Fitting a minibinder to a helix-turn-helix domain protein

How can a binder cover exposed hydrophobic side chains while accommodating the charges and backbone groups beside them? That is the problem posed by the strands and loops of this site, on a helix-turn-helix domain protein from Planctomycetaceae.

Target sequence: MHSMNNDLKTYDTDQLARALGCSSRHIANMDADGLLPAPIRLGRLKRWPISQIDNWMNAGSPSRKEWEASQ

Starting minibinder: SPMPKFEEYLNFIKFFMAMVRQNGADPRYLKELASQQKSLEATHKALKAAGKSQKEKDAALEKKFLGRLPELWQEYEAEMAAA

Predicted structure:
Amino acid sequence: MHSMNNDLKTYDTDQLARALGCSSRHIANMDADGLLPAPIRLGRLKRWPISQIDNWMNAGSPSRKEWEASQ
Amino acid sequence: SPMPKFEEYLNFIKFFMAMVRQNGADPRYLKELASQQKSLEATHKALKAAGKSQKEKDAALEKKFLGRLPELWQEYEAEMAAA
Repeated sequence: MHSMNNDLKTYDTDQLARALGCSSRHIANMDADGLLPAPIRLGRLKRWPISQIDNWMNAGSPSRKEWEASQ
Repeated sequence: SPMPKFEEYLNFIKFFMAMVRQNGADPRYLKELASQQKSLEATHKALKAAGKSQKEKDAALEKKFLGRLPELWQEYEAEMAAA
């Protein structure tokens, strides 16, 4: 099981929460408040490319608005 | 964010195709995703030509695509997890 989630090269909400050291509810709140990069969506599914999250963190975790303006 | 369903589903299909290519998954996923993209584009074009409102277009696209696309993604995730 170890390699499979990394092979998708994305986080779901729970995985992103673990990566950022917070709760899944906190991720949902940050997403709703525009404090994360916009996820790729399909209905209720949300996925964040891992590389985008890494780059976003390296840029100082800017707001969605600031992040999108810098891309 | 209230993105039109056409844009949402097209973005997801393109993302999914990129994931399949990057991870070297079964070629059947690319074949089905190409078919889904073609169907999505054709359906959207027909809805636009029929003068449907944004709400009507979103409802029709959701009805047609939000059954199989999530199912296909779940199959992909399960197969990659088993590998």

All structures and binding effects here are computed, so they are plausible guesses rather than measurements.

The binder starts with helices 1 and 3 against the site. Its Y9, F12, L66, L69 and P70 surround target L42, while its F15, M19 and W73 cover neighbouring surface. Each mutant is made from, and compared with, the best design so far, and only improvements are carried forward.

Q: Is predicted binding preserved, improved or reduced following E to K at position 8 and L to R at position 66?

A: Greatly reduced. Binder E8 touched target R41 and hydrogen-bonded to the G43 backbone, while binder L66 covered target L42 and G43. The mutant cannot be placed reliably. Added positive charge near R41 may be responsible, but neither mutation is isolated.

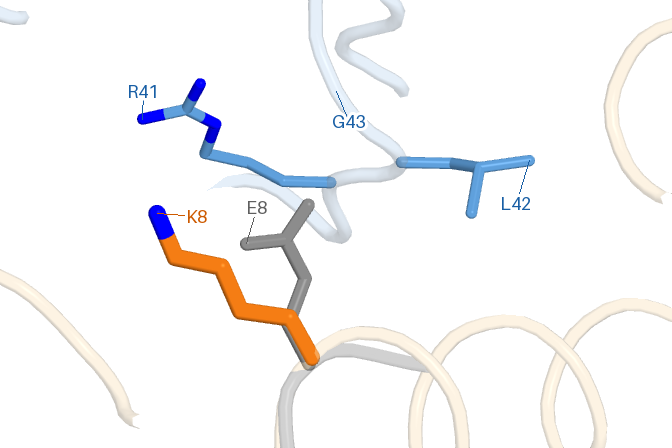
E to K at position 8, overlaid on the earlier pose, with the old side chain gray, the new orange, and target R41, L42 and G43 blue. These views use one predicted model apiece and draw its polar contacts as dashes; some don't hold up in repeat predictions, and the text doesn't count them.

Q: In predicted binding, is L to N at position 66 an improvement or a regression?

A: A regression. Leucine rested against target L42 and G43, which asparagine only grazes, and binder M19 loses target L8. A polar amide probably covers this patch poorly.

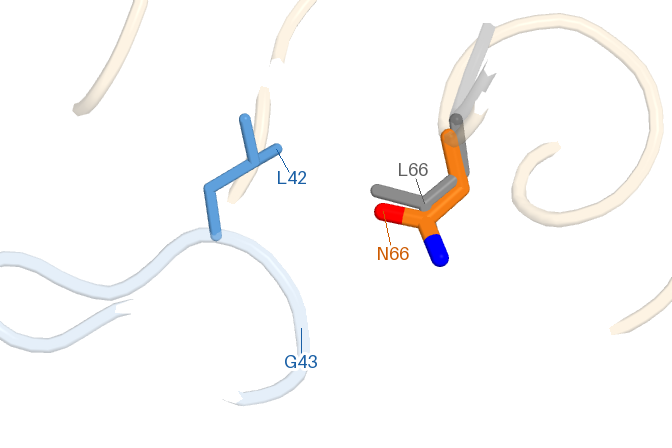
L to N at position 66, beside target L42 and G43.

Q: Is the binder expected to bind better with P to K at position 70?

A: Yes, better, and K70 is kept. Both residues touch target L42, so contacts do not explain the gain. Removing proline may steady helix 3.

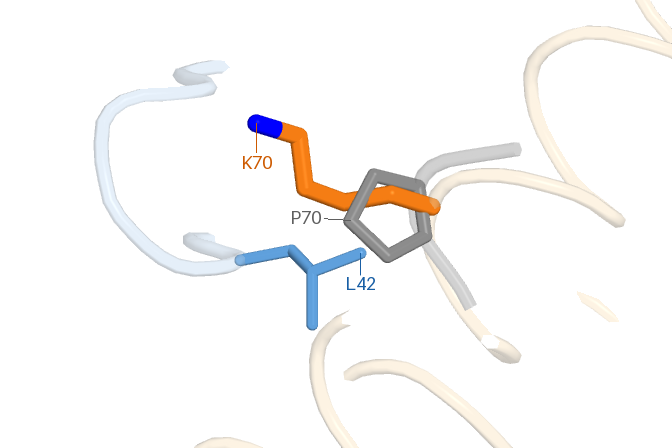
P to K at position 70, beside target L42.

Q: Is the mutant with F to D at position 15 predicted to bind worse?

A: No, better, and D15 is kept. Phenylalanine touched target T10 and I40; aspartate retains only I40. The binder shifts, bringing its M19 onto target I40 and P49 and its W73 onto target T10, while giving up contacts from E8, M19 and N23 to target R41, L8 and D7, respectively. Removing the ring may allow a better overall fit.

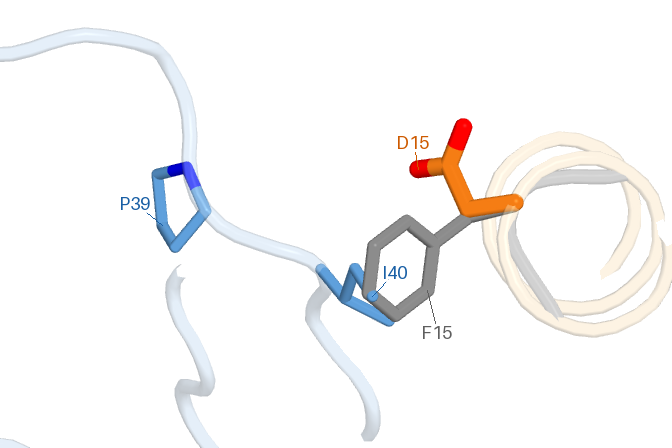
F to D at position 15 near target P39 and I40, with the old binder overlaid on the new pose.

Q: Do D to S at position 15 and M to N at position 80 leave the modelled target bound more firmly?

A: No, less firmly. Serine still touches target I40, but position 80 trades packing against target K9 for glancing contact with D7 and L8. Losing methionine's reach or aspartate's charge could matter.

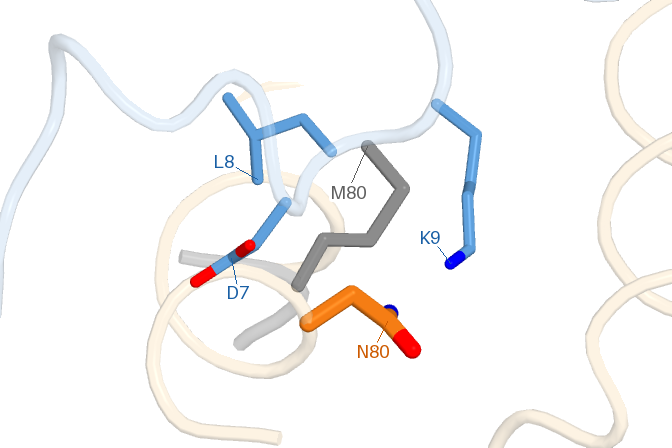
M to N at position 80, beside target D7, L8 and K9.

Q: What happens to predicted binding following E to Q at position 8 and F to L at position 12?

A: It falls sharply, and the pose becomes uncertain. Binder E8 bonded to the target's G43 backbone, and binder F12 spanned target I40, R41 and L42. Either replacement could be responsible.

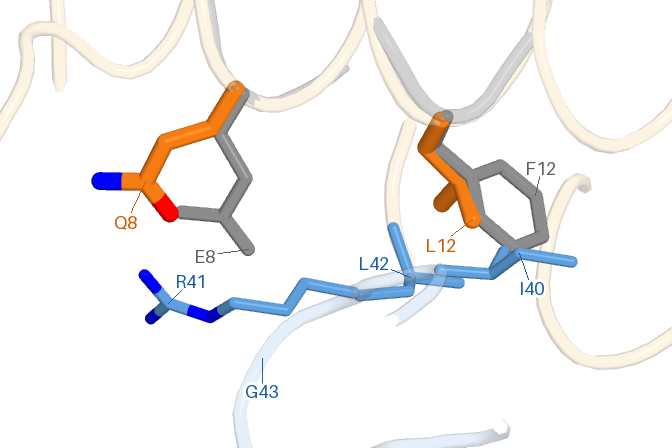
E to Q at position 8 and F to L at position 12, overlaid on the earlier pose by target I40 through G43.

Q: Are D to F at position 15 and E to A at position 71 together a predicted improvement or regression?

A: A regression. The restored ring adds target T10 and R47 to its I40 contact, and the pose shifts. Binder E8 regains target R41, but M19 and W73 lose the contacts gained with D15. Position 71 makes no steady contact either way, so the result fits the idea that the ring obstructs a better pose.

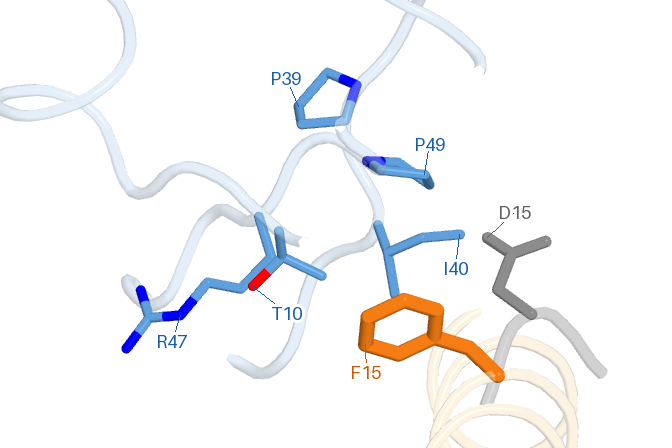
D to F at position 15, near target T10, I40 and R47.

Q: Does the modelled binder bind better with E to S at position 77?

A: No, worse. Glutamate formed a salt bridge with target R47, whereas serine merely brushes target L8. Binder M19 and W73 pick up L8 but lose other contacts. Serine is probably too short to anchor here.

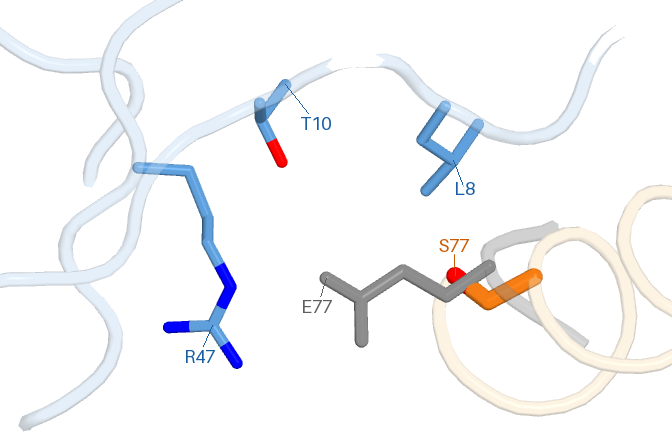
E to S at position 77, near target L8, T10 and R47.

Q: Is binding expected to worsen with E to H at position 8 and N to Q at position 23?

A: Yes, greatly. Histidine keeps the hydrogen bond to target G43 and adds contact with R41 and L42. However, position 23 loses target K9, and binder M19 loses target P49. These changes do not clearly explain so large a drop.

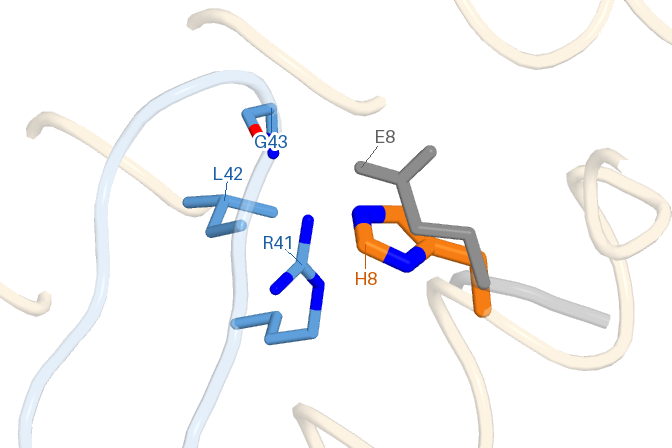
E to H at position 8, beside target R41, L42 and G43.

Q: Do F to I at position 12 and D to W at position 15 give a firmer predicted grip?

A: No, a far weaker one, with no dependable pose. Both original residues touched target I40. Isoleucine may cover the strand poorly, and tryptophan may crowd it.

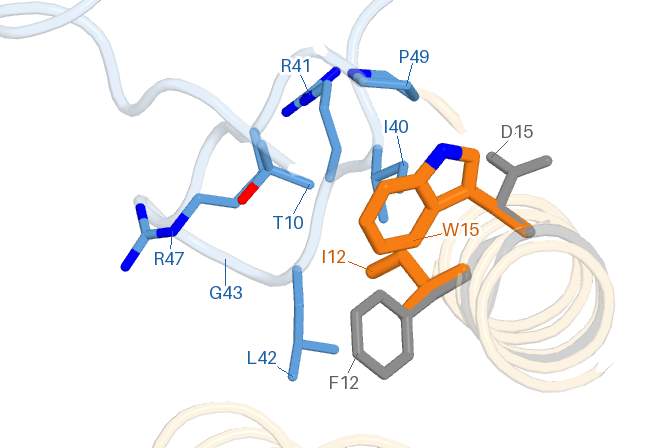
F to I at position 12 and D to W at position 15, overlaid on the earlier pose near target T10, I40 and L42.

Q: Is computed binding preserved, improved or reduced following W to D at position 73?

A: Greatly reduced, and no trustworthy pose emerges. Tryptophan lay across target T10, L45 and R47. Aspartate presumably cannot replace that broad surface, despite a charge complementary to arginine.

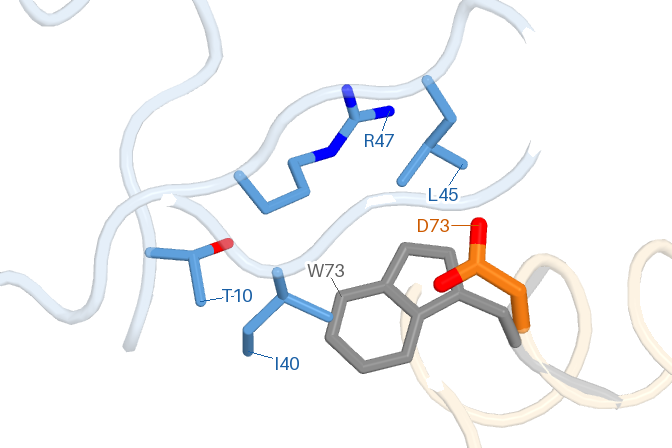
W to D at position 73, overlaid on the earlier pose near target T10, L45 and R47.

Q: For modelled binding, is E to Y at position 8 an improvement or a regression?

A: A large regression, leaving the binder's placement unresolved. A bulky, neutral ring may fit poorly where glutamate met the target's G43 backbone, near positively charged R41.

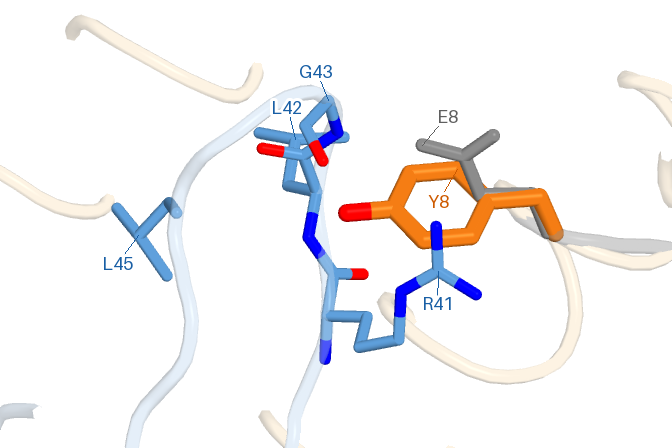
E to Y at position 8, overlaid on the earlier pose near target R41, L42 and G43.

Q: Is binding predicted to be better with F to G at position 12 and D to Y at position 15?

A: No, far worse, and the new contacts are uncertain. Glycine removes the ring covering target I40 through L42 and may loosen helix 1, while tyrosine returns bulk to position 15.

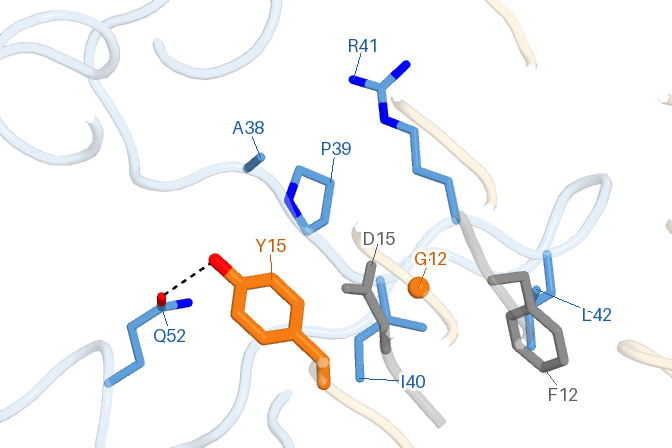
F to G at position 12 and D to Y at position 15, near target A38 through L42.

Q: Do F to L at position 12 and E to R at position 77 make predicted binding worse?

A: Yes, far worse, with no reliable docking arrangement. Leucine offers the target strand less surface, and arginine may repel target R47, formerly a salt-bridge partner. Their effects cannot be separated.

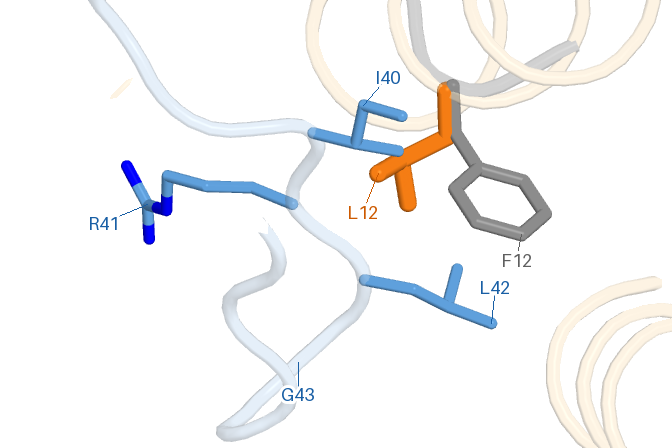
F to L at position 12, overlaid on the earlier pose near target I40 through G43.

Q: Is the target expected to be held more firmly with E to L at position 77 and A to E at position 83?

A: No, much less firmly. Leucine forfeits the salt bridge and only skims target D7, T10 and R47, surroundings that probably prefer a polar group. Position 83 loses a faint contact with target N5.

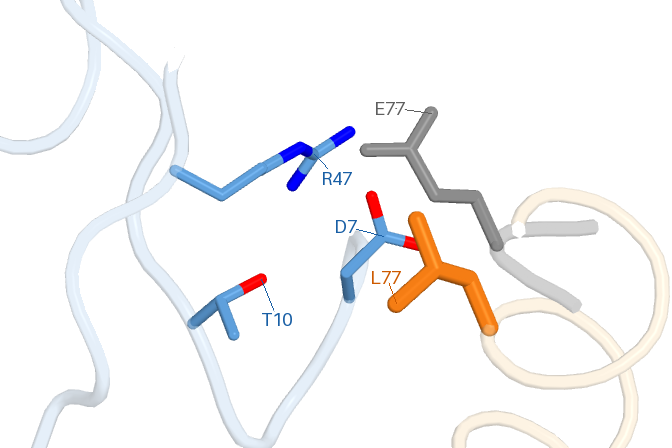
E to L at position 77, near target D7, T10 and R47.

Q: How does predicted binding fare following F to V at position 12?

A: It is greatly reduced, and the pose is unresolved. This mutant isolates position 12, suggesting that small, branched valine cannot replace the ring spanning target I40, R41 and L42.

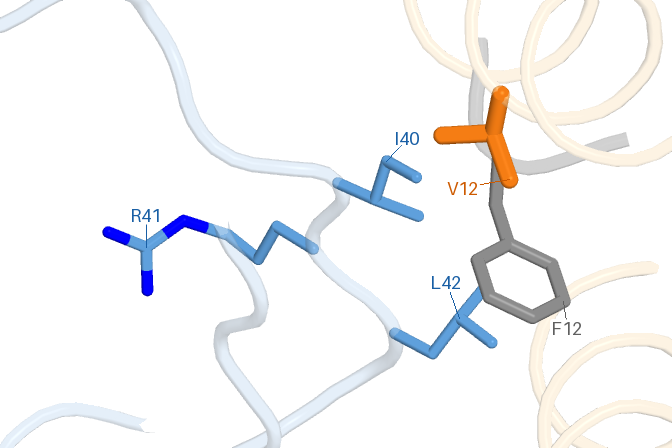
F to V at position 12, overlaid on the earlier pose near target I40, R41 and L42.

Q: Is combining M to F at position 19 with E to Q at position 77 a computed improvement or regression?

A: An improvement, and both are kept. F19 retains target K9, I40 and P49 and adds T10. Q77 gives up the salt bridge but touches target D7 and hydrogen-bonds to the L8 backbone. Binder W73 gains packing against target D7 and I40, plus a hydrogen bond to D7. Broader packing and new polar contacts may both help.

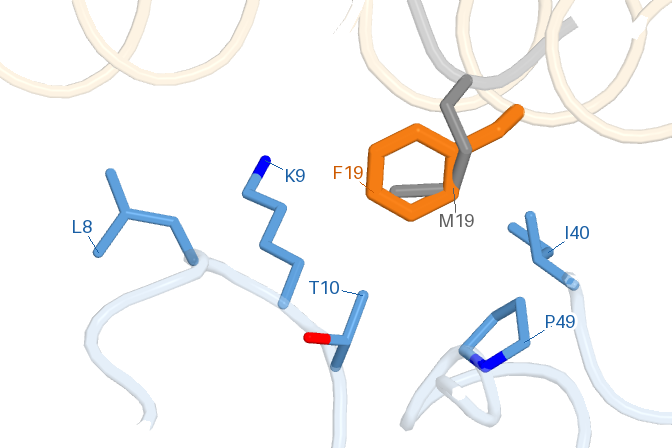
M to F at position 19, near target K9, T10, I40 and P49.

Q: Is the binder predicted to bind better with Q to Y at position 22?

A: No, far worse. Glutamine hydrogen-bonded to target S51, whereas tyrosine only leans against it. That hydroxyl seems to need a well-placed polar partner.

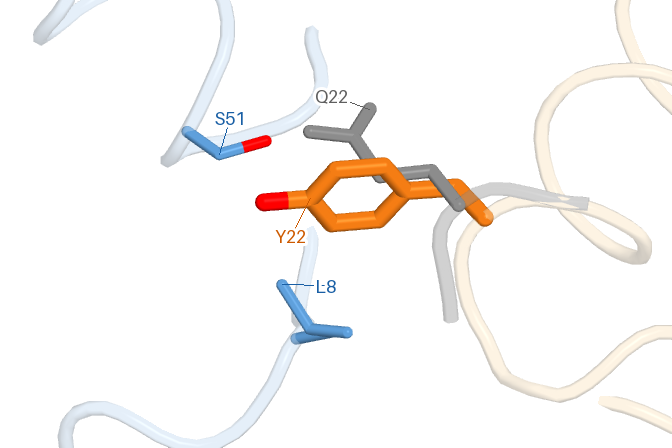
Q to Y at position 22, near target L8 and S51.

The best design overall carries D15, F19, K70 and Q77. Its interface is confidently modelled, and it is predicted to bind far better than the start.

Final sequence: SPMPKFEEYLNFIKDFMAFVRQNGADPRYLKELASQQKSLEATHKALKAAGKSQKEKDAALEKKFLGRLKELWQEYQAEMAAA

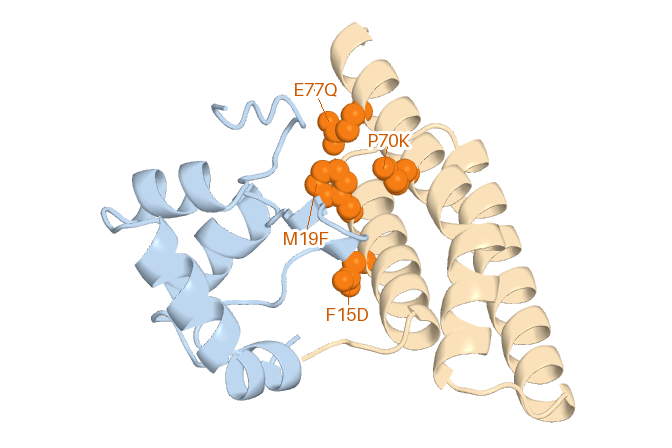
The final complex, with the target pale blue, the binder pale orange and the mutated side chains as orange spheres.

The predictions favor a hydrophobic centre over target I40, L42 and L45, carried by large aromatic side chains at binder positions 12 and 73. Binder Y9, L66, L69 and K70 surround target L42, with leucine preferred to asparagine at 66 and lysine to proline at 70. Bulk does not help everywhere: aspartate beats phenylalanine at position 15.

Around that centre, they favor polar partners: binder E8 for the target's G43 backbone, Q22 for target S51, and a long polar side chain at 77. Binder Q77 and F19, whose ring reaches target I40 and P49, are supported only as a pair. The predictions argue against shrinking positions 12 or 73, putting tyrosine at 8 or 22, and removing the salt bridge at 77 without supplying another polar contact.